# Substitutions in a nanobody against translation initiation factor IF-3

Target, bacterial translation initiation factor IF-3: MTKKARINESIRVPEVRLIGADGSQVGIVPTEEAISQARESGLDLVEVAPDGKPPVCKIMDYGKYMYELSKKEKRARKRQHVVHLKEIQLKPKINDHDYLIKLKRARQFLERSHKVKVTVQFRGREMAHTEVGQRLLARMKDDLQEVGVLEQGGRMEGRRLVAIFSPKT

Starting nanobody: QVQLQESGGGLVQAGGSLRLSCAASAAIFSLYRFGWYRQAPGKERAAAAAAGRGGSKYAADSVKGRFTISRDNAKNTVYLQMNSLKPEDTAVYYCAAFDVSRGGTFYWGQGTQVTVSS

Predicted structure:
């Protein structure tokens, strides 16, 4: 939670525009009286519009309000996540060491909720054995299954075999 | 659920007095915080006086020393004694009950007009 409101005795103005816990518009009330009303109900006086004249305050359960606010922000952040497409290029005859380096990179991108475009680049004579690239993509699909899913399978585009992985989040 | 009915308003000359009454239909009258609010022409409704369950009393600065809130638990009635009335006290006066047992629900009367002539 990044936004904080003044509550109870931290509200130092002499009067507030009071909204009851039921949403009712009570009117202009001295701050001390508004605090007393909140306290008698086991609730808090929360300054919801500090820029008002006088500031607007509402009687509410501040702890519950902050809990529900954090849930809304979490859901809104999830919906507004920007998906970036990250690229990784492989050679058909990549050795295990270099493969693991590329795999680690792809995993990191997927864990950060990015899509990963995997390209297997062939040379002229290597086009005779494009099945090697398909085996690499199948291996990578299995190795990434915990964090990603193959969105677009291996597709030849010229001398390149291209696949796209999406995060599972 | 609480129903509130105000009475005792009317026309009075400056310097005069009035006593407002608020009859409350509440199962447990002693569980409520009561207050008198007023709305003058062209102004927002504002608190004038309040009485807490424990006997604490509040009066707004504009009426301090002149208005006295009281409650009679035996008659389920809240009073506002208004003395030394001024033309600026002219307003519709509302009785309000604050139900602490229902999370701070407010109940309102329909209001009674007080007019203070100069």

The site combines strand residues around target Val26 and Ile28, a loop containing Gly20 and Asp22, and a helix carrying Glu32, Glu33, Gln37, Glu40 and Ser41. The nanobody meets it with both its framework and its CDR loops. Numbering is sequential along each chain and follows no antibody scheme. All structures and binding changes here are computed rather than measured.

## 1. Arg33Glu and Tyr58Phe

What happens when CDR1 reverses a charge and CDR2 loses a hydroxyl?

Prediction: Arg33Glu with Tyr58Phe is strongly disfavored by the calculation. In the starting design, binder Arg33 forms salt bridges with target Glu33 and Glu40, and binder Tyr58 rests on target Pro30. The variant cannot be placed reliably. Repulsion between glutamates is a likely cause, although the substitutions are not separated.

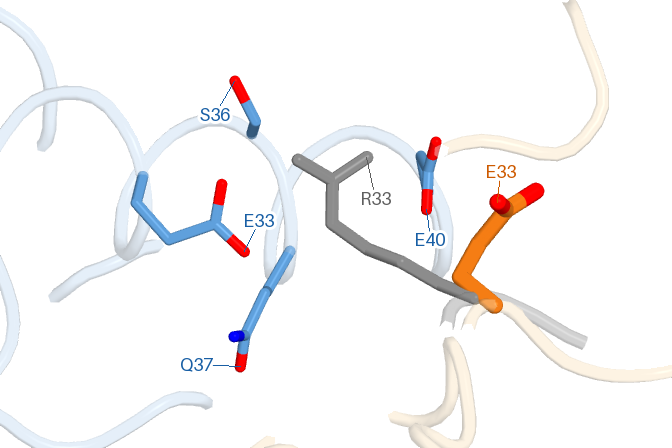
Arg33Glu laid onto the earlier pose, with the old side chain gray, the new one orange, and target Glu33, Ser36, Gln37 and Glu40 blue. Each close-up shows one of several predicted models, with close polar atoms joined by dashes; some don't hold up in repeat predictions, and the text doesn't count them.

## 2. Phe98Leu

How does a smaller hydrophobic side chain fare in CDR3?

Prediction: Phe98Leu is expected to help greatly and is carried forward. Binder Phe98 lies against target Gln37 and Ser41. Leucine keeps only the Gln37 contact, while binder Val100 gains one with target Ser41. Removing the ring may let CDR3 settle more comfortably against the helix.

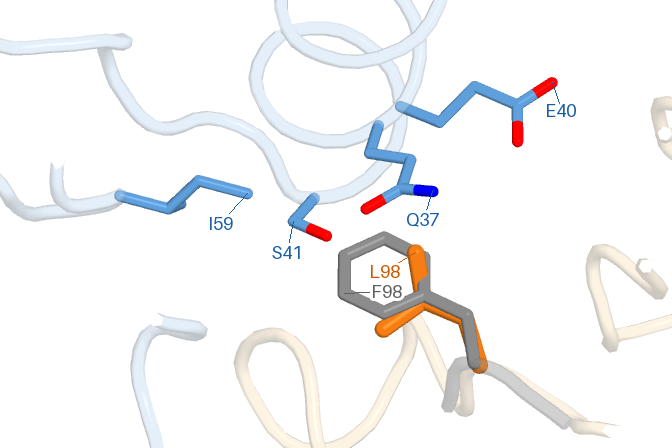
Phe98Leu beside target Gln37, Glu40, Ser41 and Ile59.

## 3. Phe106Leu

What does the same exchange do farther along CDR3?

Prediction: With Phe106Leu the modelled interface deteriorates sharply, so phenylalanine stays. Binder Phe106 contacts target Gly20 and Val26 and has a backbone hydrogen bond with Asp22. Leucine retains only Val26, and binder Val100 loses target Ser41. A broad ring seems better able to span the loop and strand.

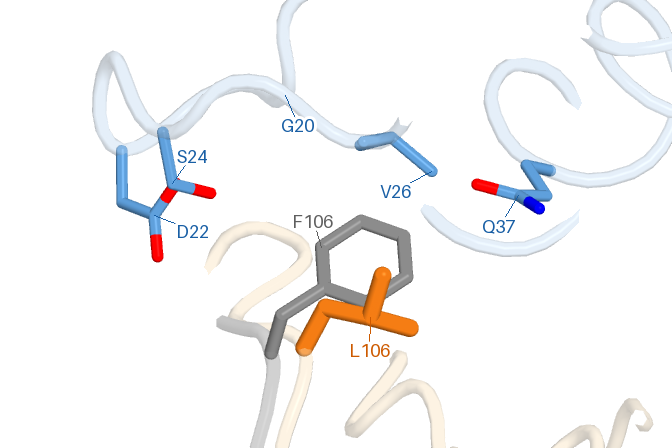
Phe106Leu beside target Gly20, Asp22, Val26 and Gln37.

## 4. Phe106Tyr

What if that ring gains a hydroxyl?

Prediction: Phe106Tyr is predicted to stabilize the complex and joins Phe98Leu in the best design so far. Tyrosine preserves the contacts with target Gly20, Asp22 and Val26, and adds packing and a hydrogen bond with Gln37. The glutamine's amide plausibly gives the new hydroxyl a polar partner.

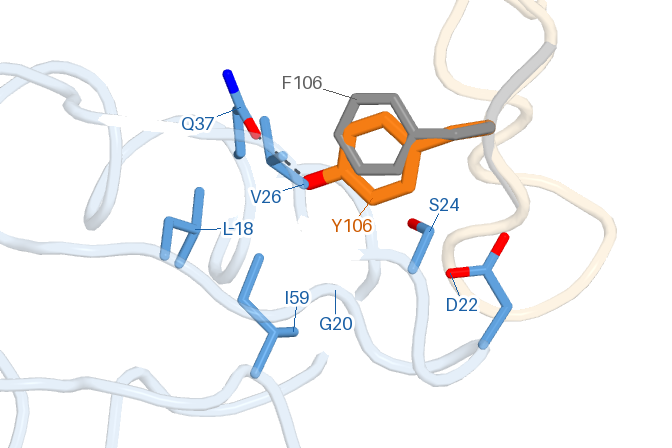
Phe106Tyr beside target Gly20, Asp22, Val26 and Gln37.

## 5. Ile28Gly

What follows from removing a CDR1 side chain?

Prediction: Ile28Gly leaves predicted binding about the same and is not kept. Neither isoleucine nor glycine at this binder position touches the target consistently, so there is probably little to lose.

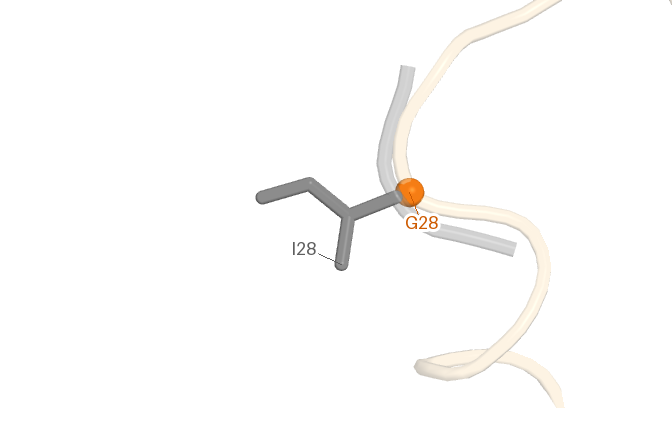
Binder Ile28Gly, with no target residue near enough to draw.

## 6. Gly104Lys and Tyr106Leu

How does CDR3 respond to a new lysine and a leucine in place of tyrosine?

Prediction: Gly104Lys with Tyr106Leu is expected to hurt badly, and both are dropped. Binder position 104 only grazes the target in either form. Leu106 keeps target Val26 but loses Gly20, Asp22 and Gln37, and binder Val100 leaves target Ser41. New contacts from binder Arg33 to target Ser36 and binder Ala46 to target Ile28 do not compensate. The resemblance to design 3 points to the missing ring, though lysine may contribute.

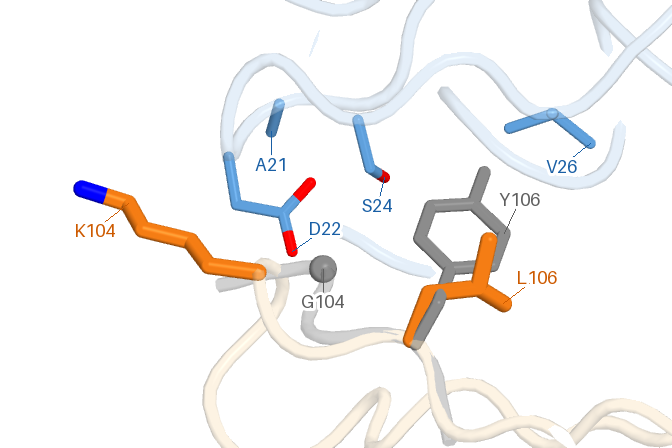
Gly104Lys and Tyr106Leu near target Ala21, Asp22, Ser24 and Val26, with the old binder laid onto the new pose.

## 7. Tyr58Val and Gly104His

What comes of shrinking a CDR2 residue while enlarging one in CDR3?

Prediction: Tyr58Val with Gly104His is predicted to destabilize the complex severely, and neither is kept. In the best design so far, binder Tyr58 leans on target Glu33, while binder Gly104 brushes target Ala21, Asp22 and Ser41. The variant has no dependable pose. Histidine may crowd a space that suits glycine, but this pair cannot establish that.

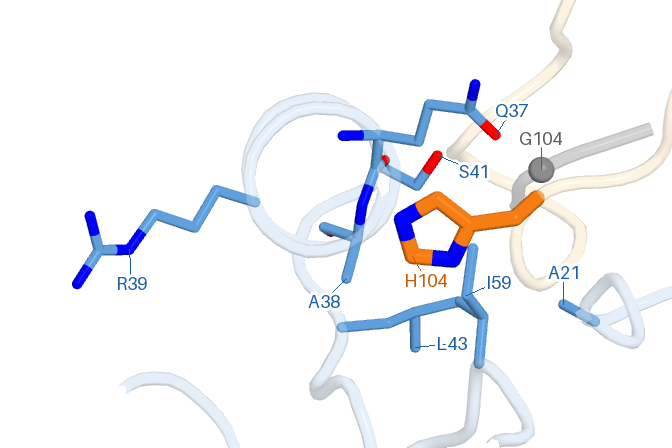
Gly104His laid onto the earlier pose near target Ala21, Gln37, Ser41 and Leu43.

## 8. Tyr58Val and Thr105Arg

What if the same valine comes with an arginine in CDR3?

Prediction: Tyr58Val with Thr105Arg is favored by the calculation, and both enter the best design so far. Where binder Tyr58 meets only target Glu33, valine fits against Pro30, Glu32 and Glu33. Binder position 105 skims target Asp22 before and after. Valine's compact fit may explain the gain, but arginine's charge near aspartate could also matter. The result casts more suspicion on histidine in design 7.

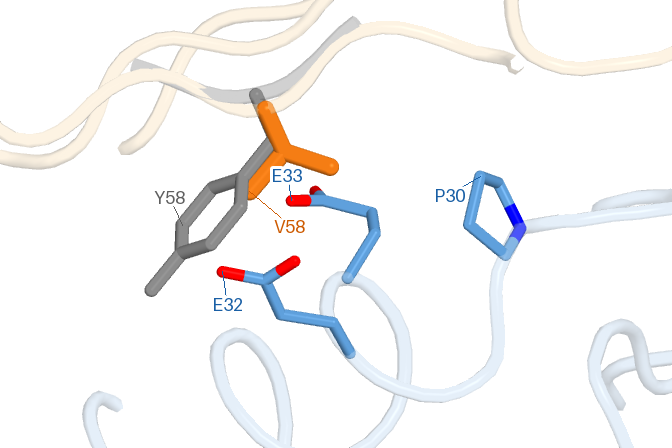
Tyr58Val near target Pro30, Glu32 and Glu33, with the old binder laid onto the new pose.

## 9. Arg102Gln and Arg105Leu

What happens when two CDR3 arginines become neutral residues?

Prediction: Arg102Gln with Arg105Leu is heavily disfavored by the calculation, so both arginines stay. Binder Arg102 and Arg105 make only glancing contact with target Asp143 and Asp22, respectively, and the variant yields no trustworthy placement. Such light contacts do not explain the loss, although longer-range attraction to acidic residues might.

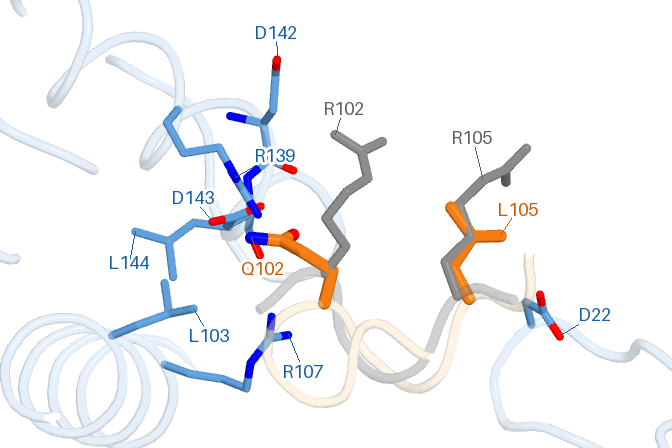
Arg102Gln and Arg105Leu laid onto the earlier pose near target Asp22, Arg107, Arg139 and Asp143.

## 10. Ser101Asn

How does an amide compare with a hydroxyl in CDR3?

Prediction: Ser101Asn is essentially neutral in the calculation, and serine stays. Binder Ser101 lightly touches target Leu100, Leu103, Arg139 and Asp143, whereas asparagine has no lasting partner. These marginal contacts appear dispensable.

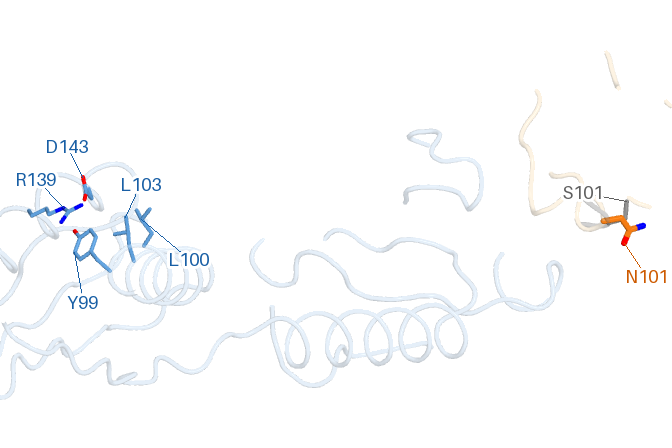
Ser101Asn near target Leu100, Leu103, Arg139 and Asp143.

## 11. Val58Lys and Arg105Thr

What if CDR2 gains a positive charge while CDR3 gives one up?

Prediction: With Val58Lys and Arg105Thr the modelled interface deteriorates, and the pair is set aside. Binder Lys58 keeps target Glu32 but loses Pro30 and Glu33, and forms no salt bridge. Binder position 105 still grazes target Asp22, and binder Tyr106 gains contact with target Ser24. Poorer packing, the missing arginine or both may be responsible.

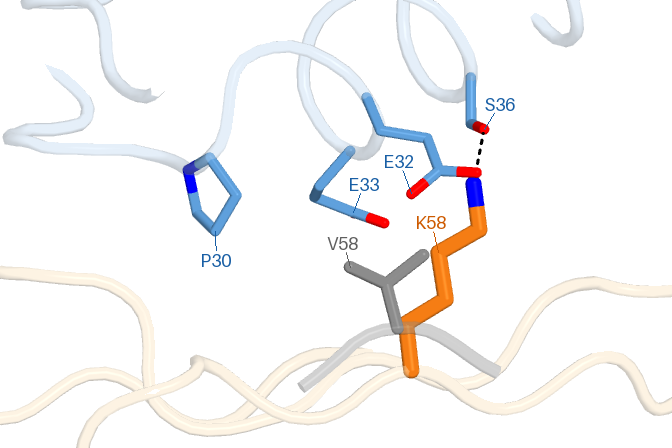
Val58Lys beside target Pro30, Glu32, Glu33 and Ser36.

## 12. Leu31Tyr

What does an aromatic ring do in place of a CDR1 leucine?

Prediction: Leu31Tyr is expected to make little difference and is not adopted. Binder Leu31 sits against target Asp96 and Leu100, while tyrosine makes no persistent contact. That patch therefore seems to contribute little.

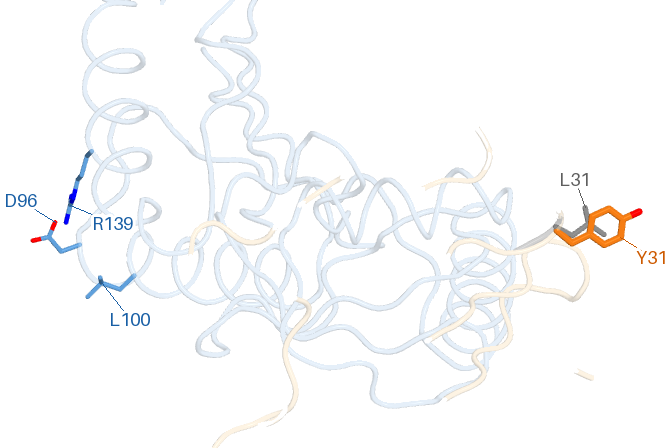
Leu31Tyr near target Asp96, Leu100 and Arg139.

## 13. Ile28Asn

How does a polar replacement for binder Ile28 fare?

Prediction: Ile28Asn leaves computed binding roughly unchanged, so isoleucine remains. In the best design so far it just reaches target Asp96 and Arg139, and asparagine holds neither contact. As with glycine, this suggests a peripheral position.

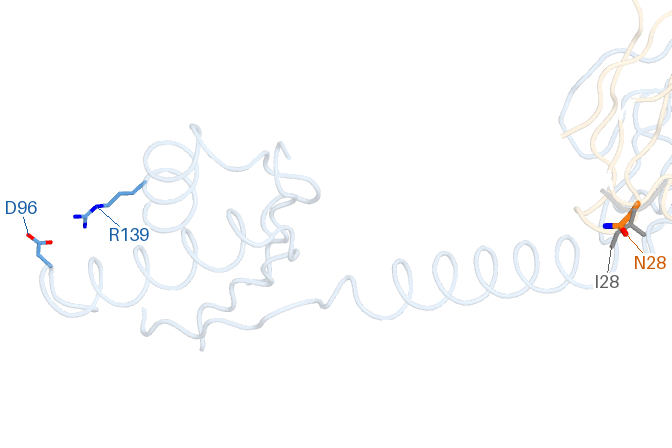
Binder Ile28Asn near target Asp96 and Arg139.

## 14. Ser101Met

What if binder Ser101 becomes longer and hydrophobic?

Prediction: Ser101Met has no clear effect on modelled binding and is not retained. Serine's faint contacts include target Leu100 and Leu103, yet methionine does not settle against either. Nearby hydrophobic residues do not guarantee packing.

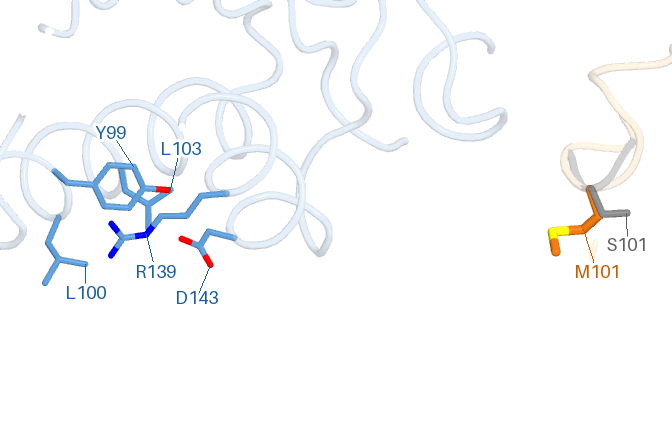
Ser101Met near target Leu100, Leu103, Arg139 and Asp143.

## 15. Arg105Leu and Tyr106His

What results from placing leucine and histidine side by side in CDR3?

Prediction: Arg105Leu with Tyr106His is predicted to destabilize the complex greatly, and neither is kept. Beforehand, binder Arg105 brushes target Asp22, and binder Tyr106 engages target Gly20, Asp22, Val26 and Gln37. The variant's pose is too uncertain to read. The smaller, more polar ring may cover this surface poorly, but Arg105Leu also appears in design 9 and could share the blame.

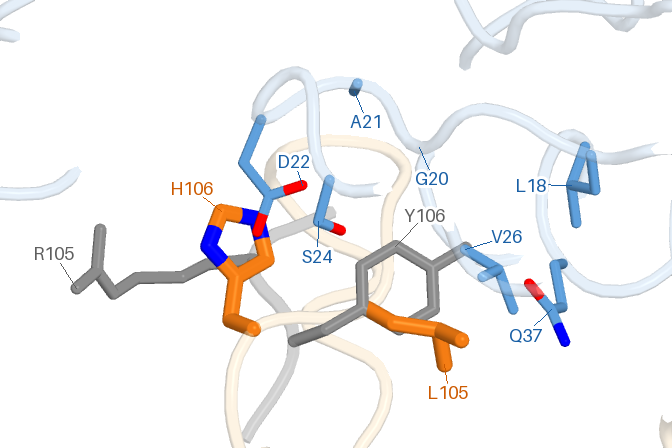
Arg105Leu and Tyr106His laid onto the earlier pose near target Gly20, Asp22, Val26 and Gln37.

## What this target wants from a binder

The best design overall carries Tyr58Val, Phe98Leu, Thr105Arg and Phe106Tyr. The calculation strongly favors it over the start and models its interface with confidence.

Final nanobody: QVQLQESGGGLVQAGGSLRLSCAASAAIFSLYRFGWYRQAPGKERAAAAAAGRGGSKVAADSVKGRFTISRDNAKNTVYLQMNSLKPEDTAVYYCAALDVSRGGRYYWGQGTQVTVSS

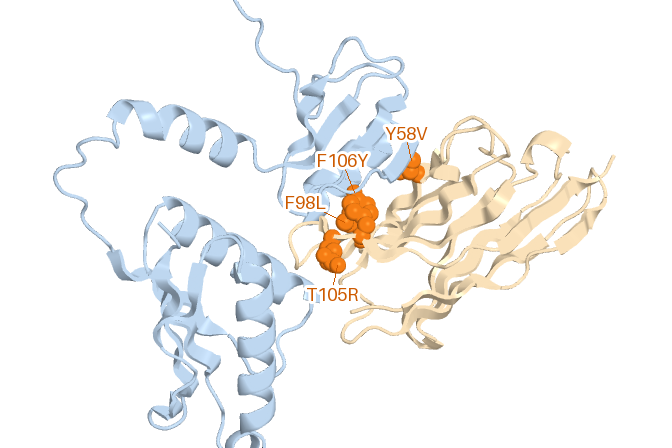
The final complex, with the target pale blue, the binder pale orange and the side chains that differ from the start as orange spheres.

The predictions most clearly favor leucine over phenylalanine at binder position 98, against target Gln37, and tyrosine at binder position 106, spanning target Gly20 and Val26 while hydrogen bonding to Gln37. A compact valine at binder position 58 and arginine at 105 are favored as a pair.

The modelled interface also rests on binder Arg33, paired with target Glu33 and Glu40, and binder Val100 against the same helix. In the untested framework, binder Tyr37 and Trp108 cover target Val26, binder Glu44 pairs with target Arg17, and binder Arg45 and Ala47 form backbone hydrogen bonds with target Ile28.

The predictions argue against leucine at binder position 106. Less certainly, because the evidence comes from paired substitutions, they disfavor an acid at 33, lysine at 58, bulk at 104, histidine at 106 and removal of the CDR3 arginines. Binder positions 28, 31 and 101 tolerate the replacements tried, with no predicted gain.